# Designing a nanobody against a bacterial MoaF-like domain-containing protein

Target, a MoaF-like domain-containing protein: MATKATSPLDAGQVMEINFQPFTPRITVHSEHELTVEIVSGDNVGFSDTVEYEAVKIRDNLVLLSWQEHIGSTIVHVLDFYSMEANTVVTPAKGGVMRLKGRIENH

Starting nanobody, numbered sequentially along the chain: EVQLVESGGGLVQPGRSLTLSCAASGSIPSDMIMGWYRQAPGKQRELVAAIDDDRTNYADSVKGRFTISRDNAKNSIYLQMNSLRPEDTALYYCARRRNVYPPNDYWGQGTQVTVSS

Predicted starting complex, target first:
Amino acid sequence: MATKATSPLDAGQVMEINFQPFTPRITVHSEHELTVEIVSGDNVGFSDTVEYEAVKIRDNLVLLSWQEHIGSTIVHVLDFYSMEANTVVTPAKGGVMRLKGRIENH
Amino acid sequence: EVQLVESGGGLVQPGRSLTLSCAASGSIPSDMIMGWYRQAPGKQRELVAAIDDDRTNYADSVKGRFTISRDNAKNSIYLQMNSLRPEDTALYYCARRRNVYPPNDYWGQGTQVTVSS
């Protein structure tokens, strides 16, 4: 039996997280790659394709994280039961951002 | 504190070109994302082009026509706009940010681009 990385997120899965006043769309490409794109708010169209890690904490609860190419670290706690996300953004320089949003499937 | 000042807007005919410039009054570290945004009447402000260090990102509607560039020695970014169309008419802003998620740290006041026959 070969050992391989397994993500609780499926390739082709698309979700949006409405943080108000902006919404990223996350498109999962594989077990280790996704694209994040801002689809509503002041910065529509901004995107990055990143290598991600996802851990199933328990049924319906996923810890999703990645580092942006510019060095920021993004951590989402995704609760698919309540459809809520709690997110921390740590830029390479500057203050941490804390966001709460609603998960919307598409 | 950083101030961003756009210039180069104006009235042009369809098919023509313009170059927008954005000059920063303070140092802009190379690990910041700089971008051009636009807002047409009645629409949300949208990203046109962004540059971080050595990567560029463009809105689909401008790919192949617009080019963002950076001159670190002049603390400036530029937007070369070719093959302009009436739908490119908007107030164009320069902005800076630290990460993909908003908000931007600093915004310019904008420069108007109007494309009409």

All structures and binding effects here are computed and scored by a model, not measured.

1. Q: The starting nanobody is the first parent, and its placement on the target is too uncertain to assign contacts. What does N104Y in its CDR3 do? A: The candidate is inferior by the score. Its placement is also uncertain, so no contact explains the result.

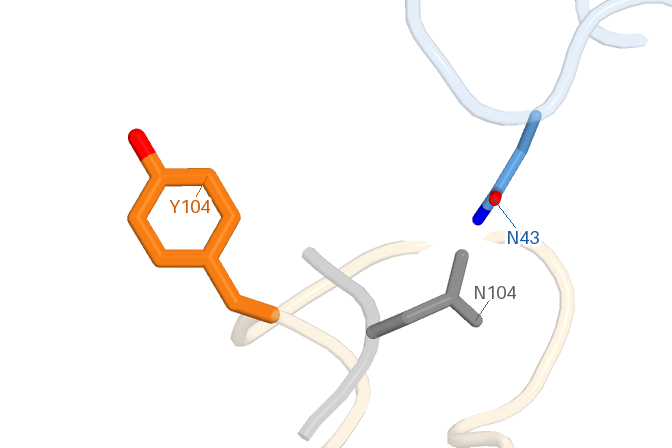
N104Y near target N43, with the old side chain in gray, the new one in orange and the target in blue. In every panel, a dashed line is a polar contact in that particular model; the description keeps to bonds found in a majority of the models.

2. Q: Binder V100, also in CDR3, has no known partner. What happens when V100W supplies a much larger, aromatic side chain? A: The result is a predicted loss. Tryptophan offers more surface to bury, but the model still finds no reliable way to dock the nanobody.

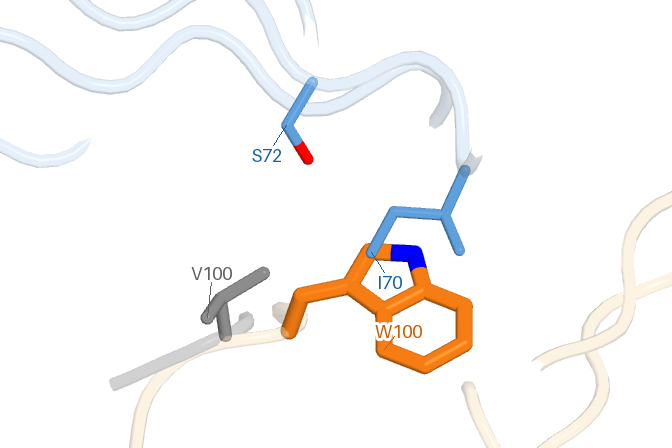
V100W with target I70 and S72, the old binder laid onto the new pose.

3. Q: I33V/R55Y shortens a CDR1 side chain and trades a CDR2 charge for an aromatic ring, both at sites without established contacts. How does the pair fare? A: It makes a poorer predicted binder. The binding mode remains unresolved, and the two effects cannot be separated.

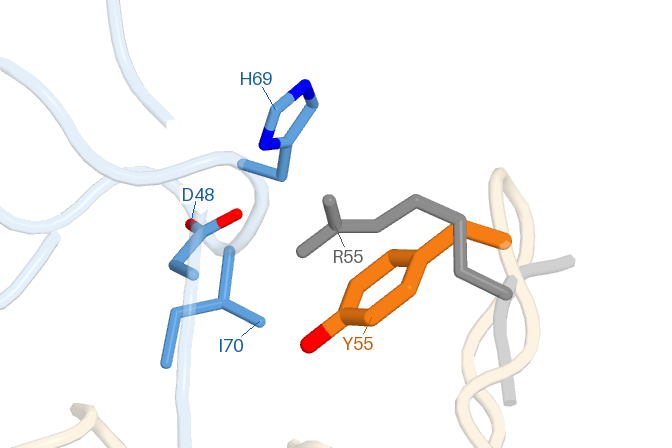
R55Y with target D48, H69 and I70.

4. Q: R97Q/Y101F removes a positive charge and a hydroxyl from the still unplaced CDR3. What follows? A: This candidate is inferior to the parent by the score. Without a trustworthy structure, neither substitution can be tied to a lost interaction.

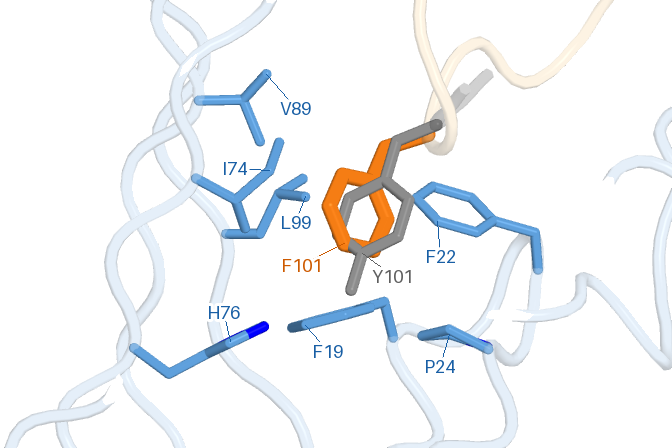
Y101F among target F19, F22, P24, I74, H76, V89 and L99.

5. Q: R98K/N99F keeps one CDR3 position positive and makes its neighbour hydrophobic. How does this compare with the parent? A: The pair is predicted to destabilize the complex. The docking stays ambiguous and offers no reason why.

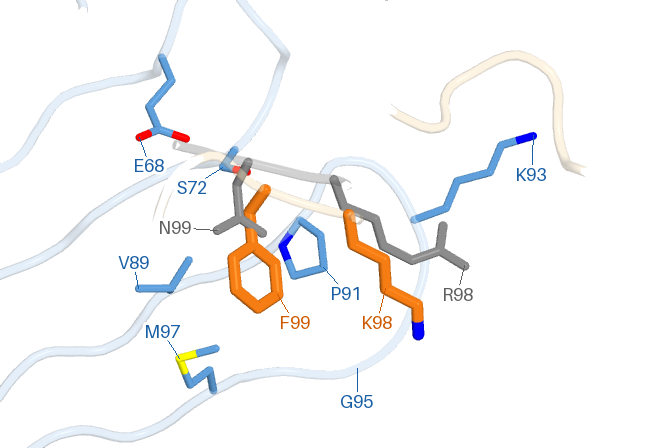
R98K/N99F with target E68, S72, V89, P91, K93, G95 and M97.

6. Q: What comes of putting two aromatic side chains into the same loop with R98W/V100Y? A: A predicted loss follows. Aromatic residues are common in antibody interfaces, but these two do not produce a well-defined complex.

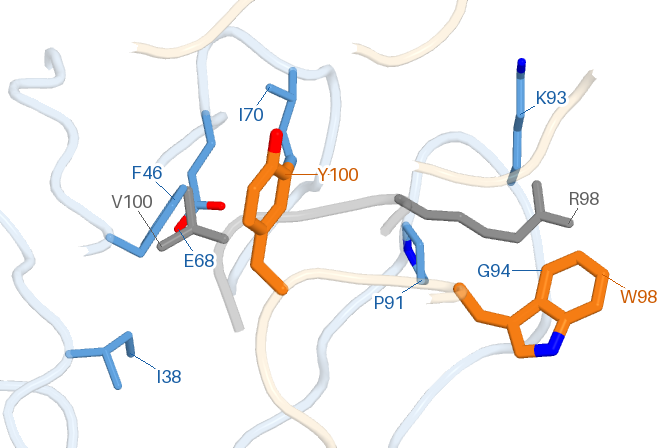
R98W/V100Y with target I38, F46, E68, I70, P91, K93 and G94.

7. Q: R98G removes a CDR3 side chain altogether and gives the backbone more freedom. What is the effect? A: The candidate is a poorer predicted binder, again with no dependable placement to explain it. The starting sequence remains the parent.

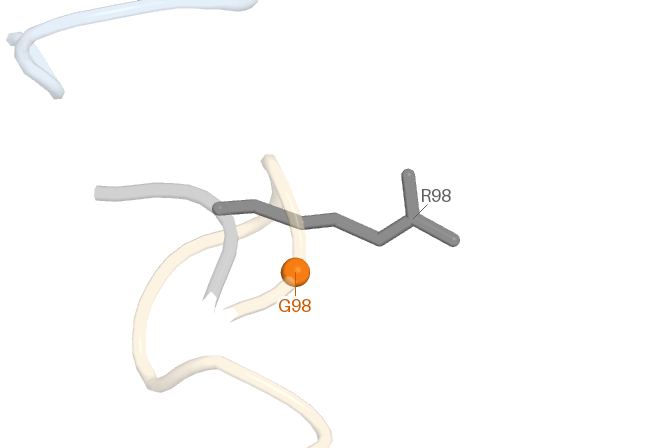
R98G, with the old binder laid onto the new pose and no target residue close enough to draw.

8. Q: D52I/N99D replaces an acid in CDR2 with a hydrophobic residue and adds an acid to CDR3. Neither old residue has an assignable partner. How does the model respond? A: The modelled interface improves, and this candidate becomes the parent. The nanobody now has a defined position, with its I52 against target I70 and K93, while its D99 hydrogen-bonds to target S72 and rests on P91. Isoleucine plausibly suits the nonpolar surface of I70 and the lysine's hydrocarbon stem, and aspartate is a good acceptor for a serine hydroxyl. Neither substitution can take the credit alone.

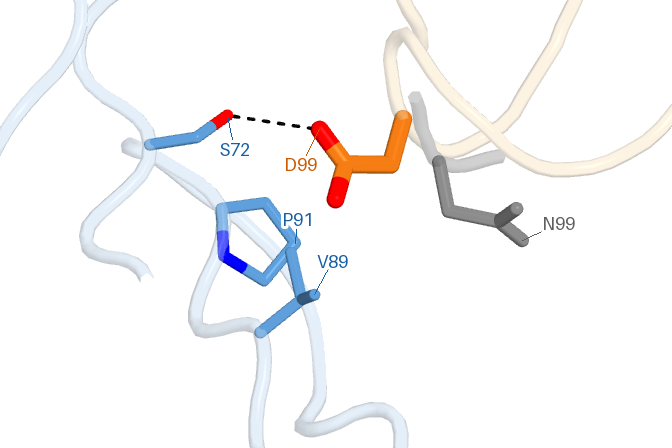
N99D with target S72, V89 and P91, the old binder laid onto the new pose.

9. Q: In CDR2, binder D53 lies against target K93 and forms a salt bridge with it, while binder T56 only grazes target H69 and I70. What does D53W/T56H do? A: It brings a large predicted loss. The model can no longer place the nanobody reliably. Exchanging the salt bridge for a bulky ring is a likely cause, although T56H may contribute.

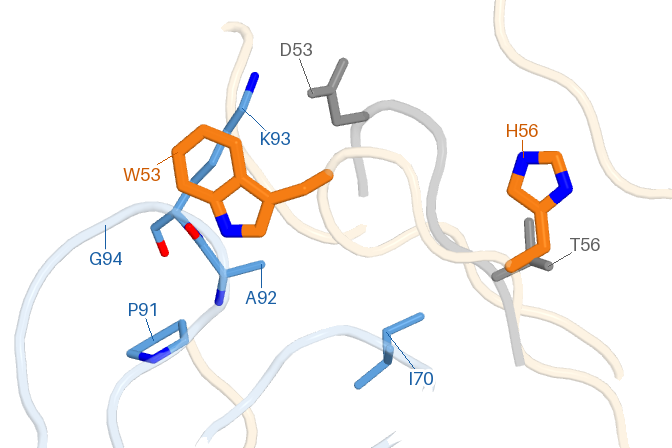
D53W/T56H laid onto the parent's pose, with target I70, P91, A92, K93 and G94.

10. Q: Binder N104 in CDR3 makes a backbone hydrogen bond to target D42. What happens with N104P? A: The candidate is superior by the score, and P104 is carried forward. The hydrogen bond gives way to packing against D42. Proline restricts the backbone, so it may help hold the loop in a shape that fits the target.

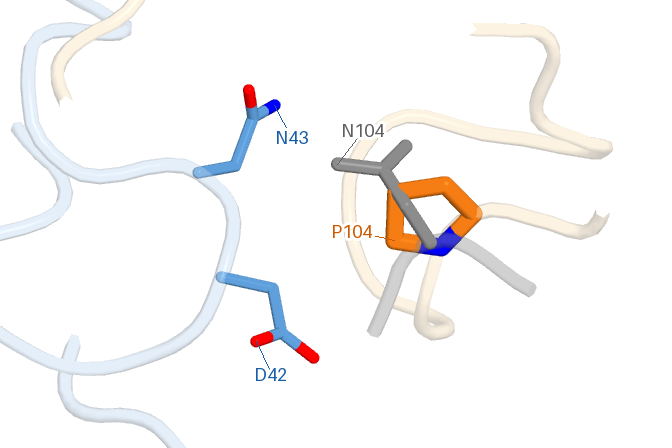
N104P with target D42 and N43.

11. Q: Nearby in CDR3, binder P102 sits against target M97. How does P102E fare? A: It yields a predicted gain and joins the parent. E102 keeps the M97 contact. Elsewhere, binder R97 gains a salt bridge with target D42 and a hydrogen bond to its backbone, while binder Y37 stops packing against target N43. Since the glutamate finds no new partner, the benefit may come from an adjustment of the loop once this proline is gone.

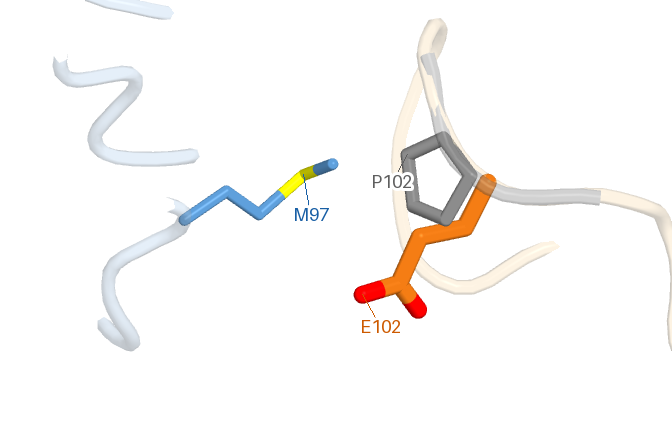
P102E with target M97.

12. Q: Binder Y58 in CDR2 makes only glancing contact with target S47. What does removing its hydroxyl through Y58F change? A: Predicted binding is about the same, and the parent keeps Y58. F58 has no persistent partner on the target, which suggests that the hydroxyl contributes little here.

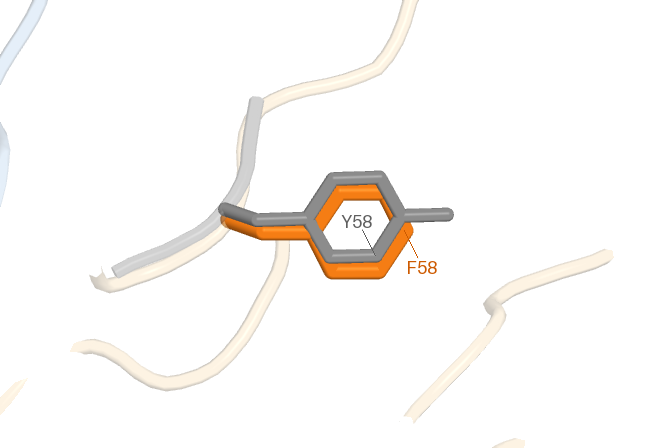
Y58F, with no target residue close enough to draw.

13. Q: In CDR3, binder Y101 nestles among target F22, I38, E68, I74, V89 and M97 and hydrogen-bonds to E68, while binder E102 touches target M97. What is the result of Y101R/E102W? A: The modelled interface deteriorates sharply. R101 forms a salt bridge with E68 and still reaches F22, I74 and V89, but loses I38 and M97. W102 retains its position's M97 contact. A charged group probably fits this largely hydrophobic pocket poorly even with an acid to pair with, though the tryptophan could share the blame.

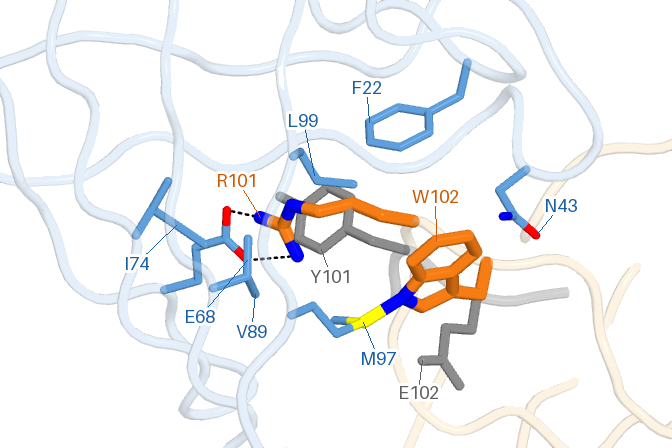
Y101R/E102W with target F22, N43, E68, I74, V89, M97 and L99.

14. Q: Y101F alone keeps the binder's ring in that pocket and removes the hydroxyl that bonds to target E68. How does it compare? A: It is a far poorer predicted binder. F101 still contacts target F22, I38, I74, V89 and M97, but both the hydrogen bond and the packing with E68 disappear. Because only the hydroxyl differs, this bond appears to be central, perhaps because a carboxylate covered by a ring needs a donor to replace displaced water.

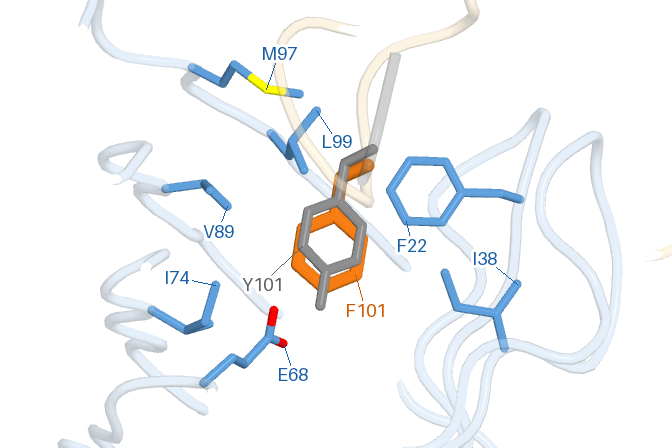
Y101F with target F22, I38, E68, I74, V89, M97 and L99.

15. Q: Binder S30 in CDR1 just brushes target K93. What does the negative charge of S30E do? A: The score is essentially unchanged, and S30 stays. E30 is still only marginally in contact with K93, although binder D99 picks up packing against target M97. No salt bridge forms, probably because the glutamate remains mostly in solvent.

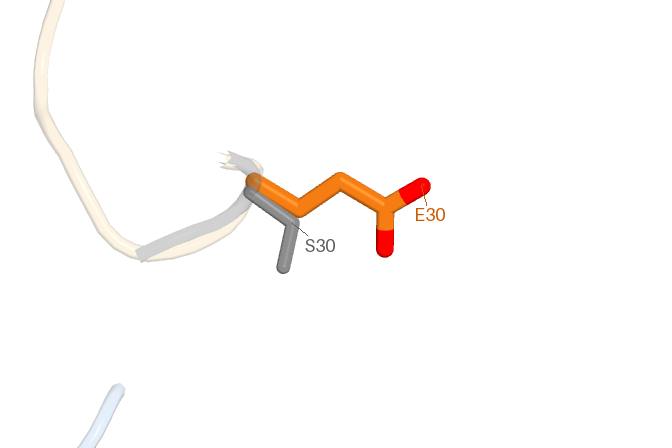
S30E, with no target residue near enough to be shown.

16. Q: Binder R97 in CDR3 has a salt bridge with target D42 and a hydrogen bond to its backbone, and it both touches and hydrogen-bonds to target N43. What follows from R97M? A: The substitution is predicted to stabilize the complex and enters the parent. The methionine itself hardly reaches N43. However, binder E102 gains a backbone hydrogen bond to N43 and binder P103 settles against D42, while packing is lost between binder D53 and target K93 and between binder Y101 and target M97. The smaller, neutral side chain may let the loop approach D42 and N43 directly, outweighing the arginine's polar bonds.

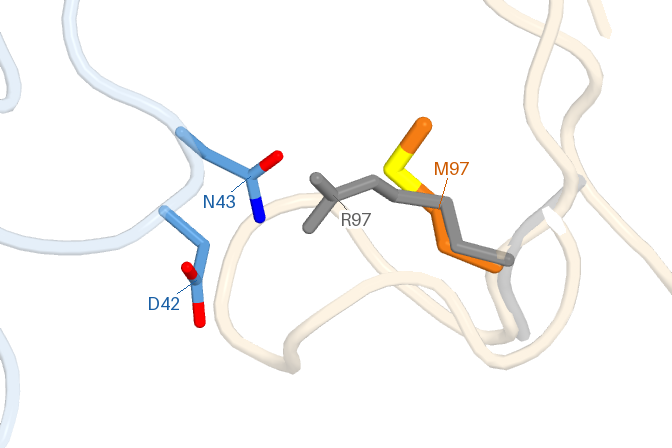
R97M with target D42 and N43.

17. Q: Binder R55 in CDR2 lies over target I70 and G71. Binder D99 in CDR3 bonds to target S72 and contacts target P91 and M97. How does R55L/D99T fare? A: It is about level with the parent by the score and is not adopted. L55 keeps only I70, and T99 keeps the packing but loses the S72 bond. New contacts, from binder N57 to target I70 and from binder Y101 to target M97, may offset these losses.

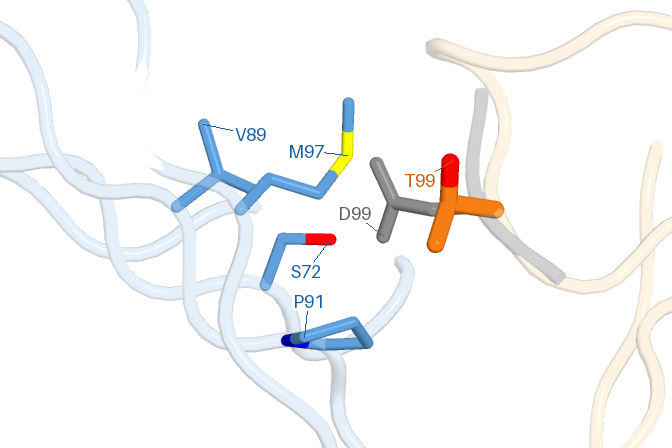
D99T with target S72, V89, P91 and M97.

18. Q: Binder M32 in CDR1 has no consistent contact with the target. What is the effect of M32Y? A: The prediction scarcely moves, and the parent is retained. Tyrosine finds no lasting partner either, so this side chain probably lies outside the binding surface.

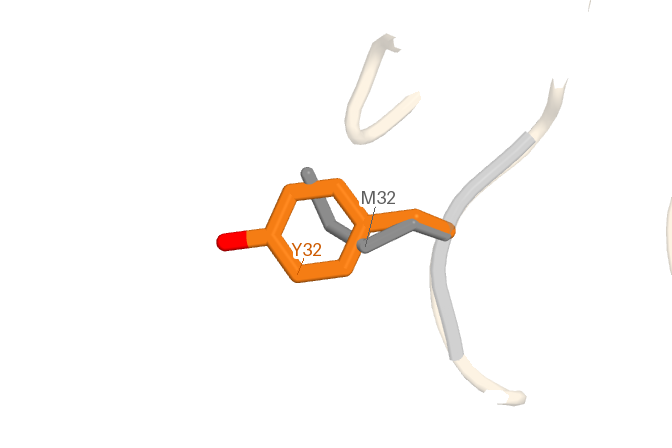
M32Y, with no target residue within drawing range.

19. Q: In CDR3, binder D99 bonds to target S72 and touches target P91 and M97, while binder V100 rests on target F46 and makes a backbone hydrogen bond to N43. What does D99T/V100R do? A: The candidate is far inferior by the score. T99 keeps its packing but loses the S72 bond, and R100 keeps the valine's contacts while adding a salt bridge with target E68. Binder D53 regains packing against target K93, but binder N57 loses its hydrogen bond to the backbone of target S47. Since D99T is tolerated alongside R55L, V100R is the likelier cause, though it is not tested alone. Arginine may crowd the site where binder Y101 meets E68.

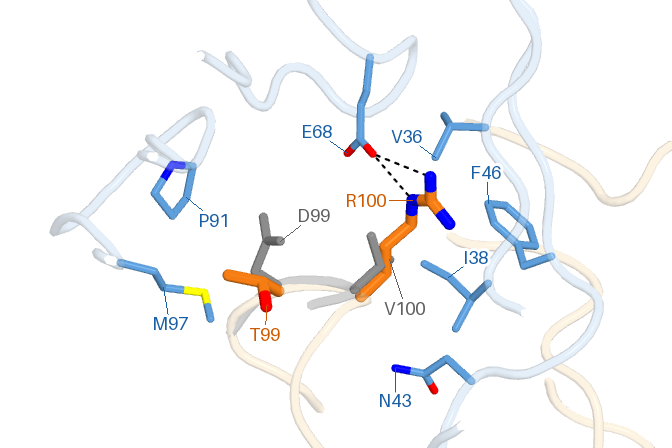
D99T/V100R with target V36, I38, N43, F46, E68, P91 and M97.

The best design is candidate 16, which carries D52I/R97M/N99D/P102E/N104P. It is a far better predicted binder than the start and has a confidently modelled interface.

Final sequence: EVQLVESGGGLVQPGRSLTLSCAASGSIPSDMIMGWYRQAPGKQRELVAAIIDDRTNYADSVKGRFTISRDNAKNSIYLQMNSLRPEDTALYYCARMRDVYEPPDYWGQGTQVTVSS

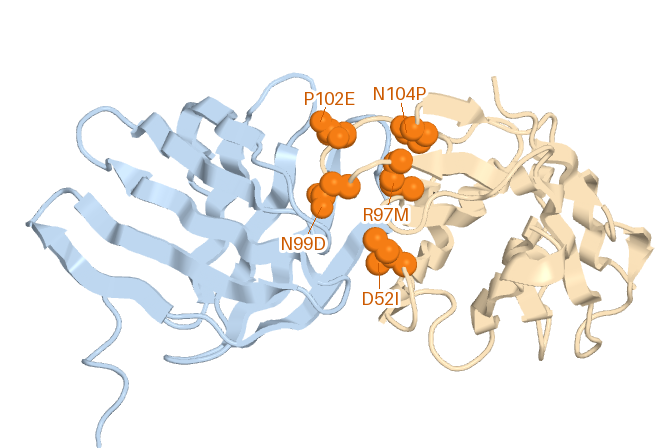
The whole final complex, with the target in pale blue, the binder in pale orange and the side chains that differ from the start as orange spheres.

The predictions favor a binder anchored by tyrosine at position 101, with its ring among target F22, I38, I74 and V89 and its hydroxyl bonded to target E68. Beside it, they favor a compact hydrophobic residue, V100, against target F46, and a small polar residue at 99 against target P91 and M97. Aspartate there also bonds to target S72, although threonine is tolerated together with R55L. In the rest of CDR3, methionine at 97, glutamate at 102 and proline at 104 each bring a predicted gain, apparently by shaping the loop near target D42 and N43.

A second modelled patch centres on target I70 and K93. It appears to suit a hydrophobic residue at binder position 52 and an acid at 53, with support from binder D31, I33 and R55. Binder N57 engages target F46 and S47, and framework residues Y37, Q44 and L47 meet the target stretch from G41 to F46, although no candidate tests these four positions.

The predictions argue against removing the Y101 hydroxyl. On the weaker evidence of paired substitutions, they also disfavor a bulky aromatic in place of binder D53 and arginine at 100 or 101, even when it forms a salt bridge with target E68. The substitutions tried at the binder's peripheral positions 30, 32 and 58 make little predicted difference.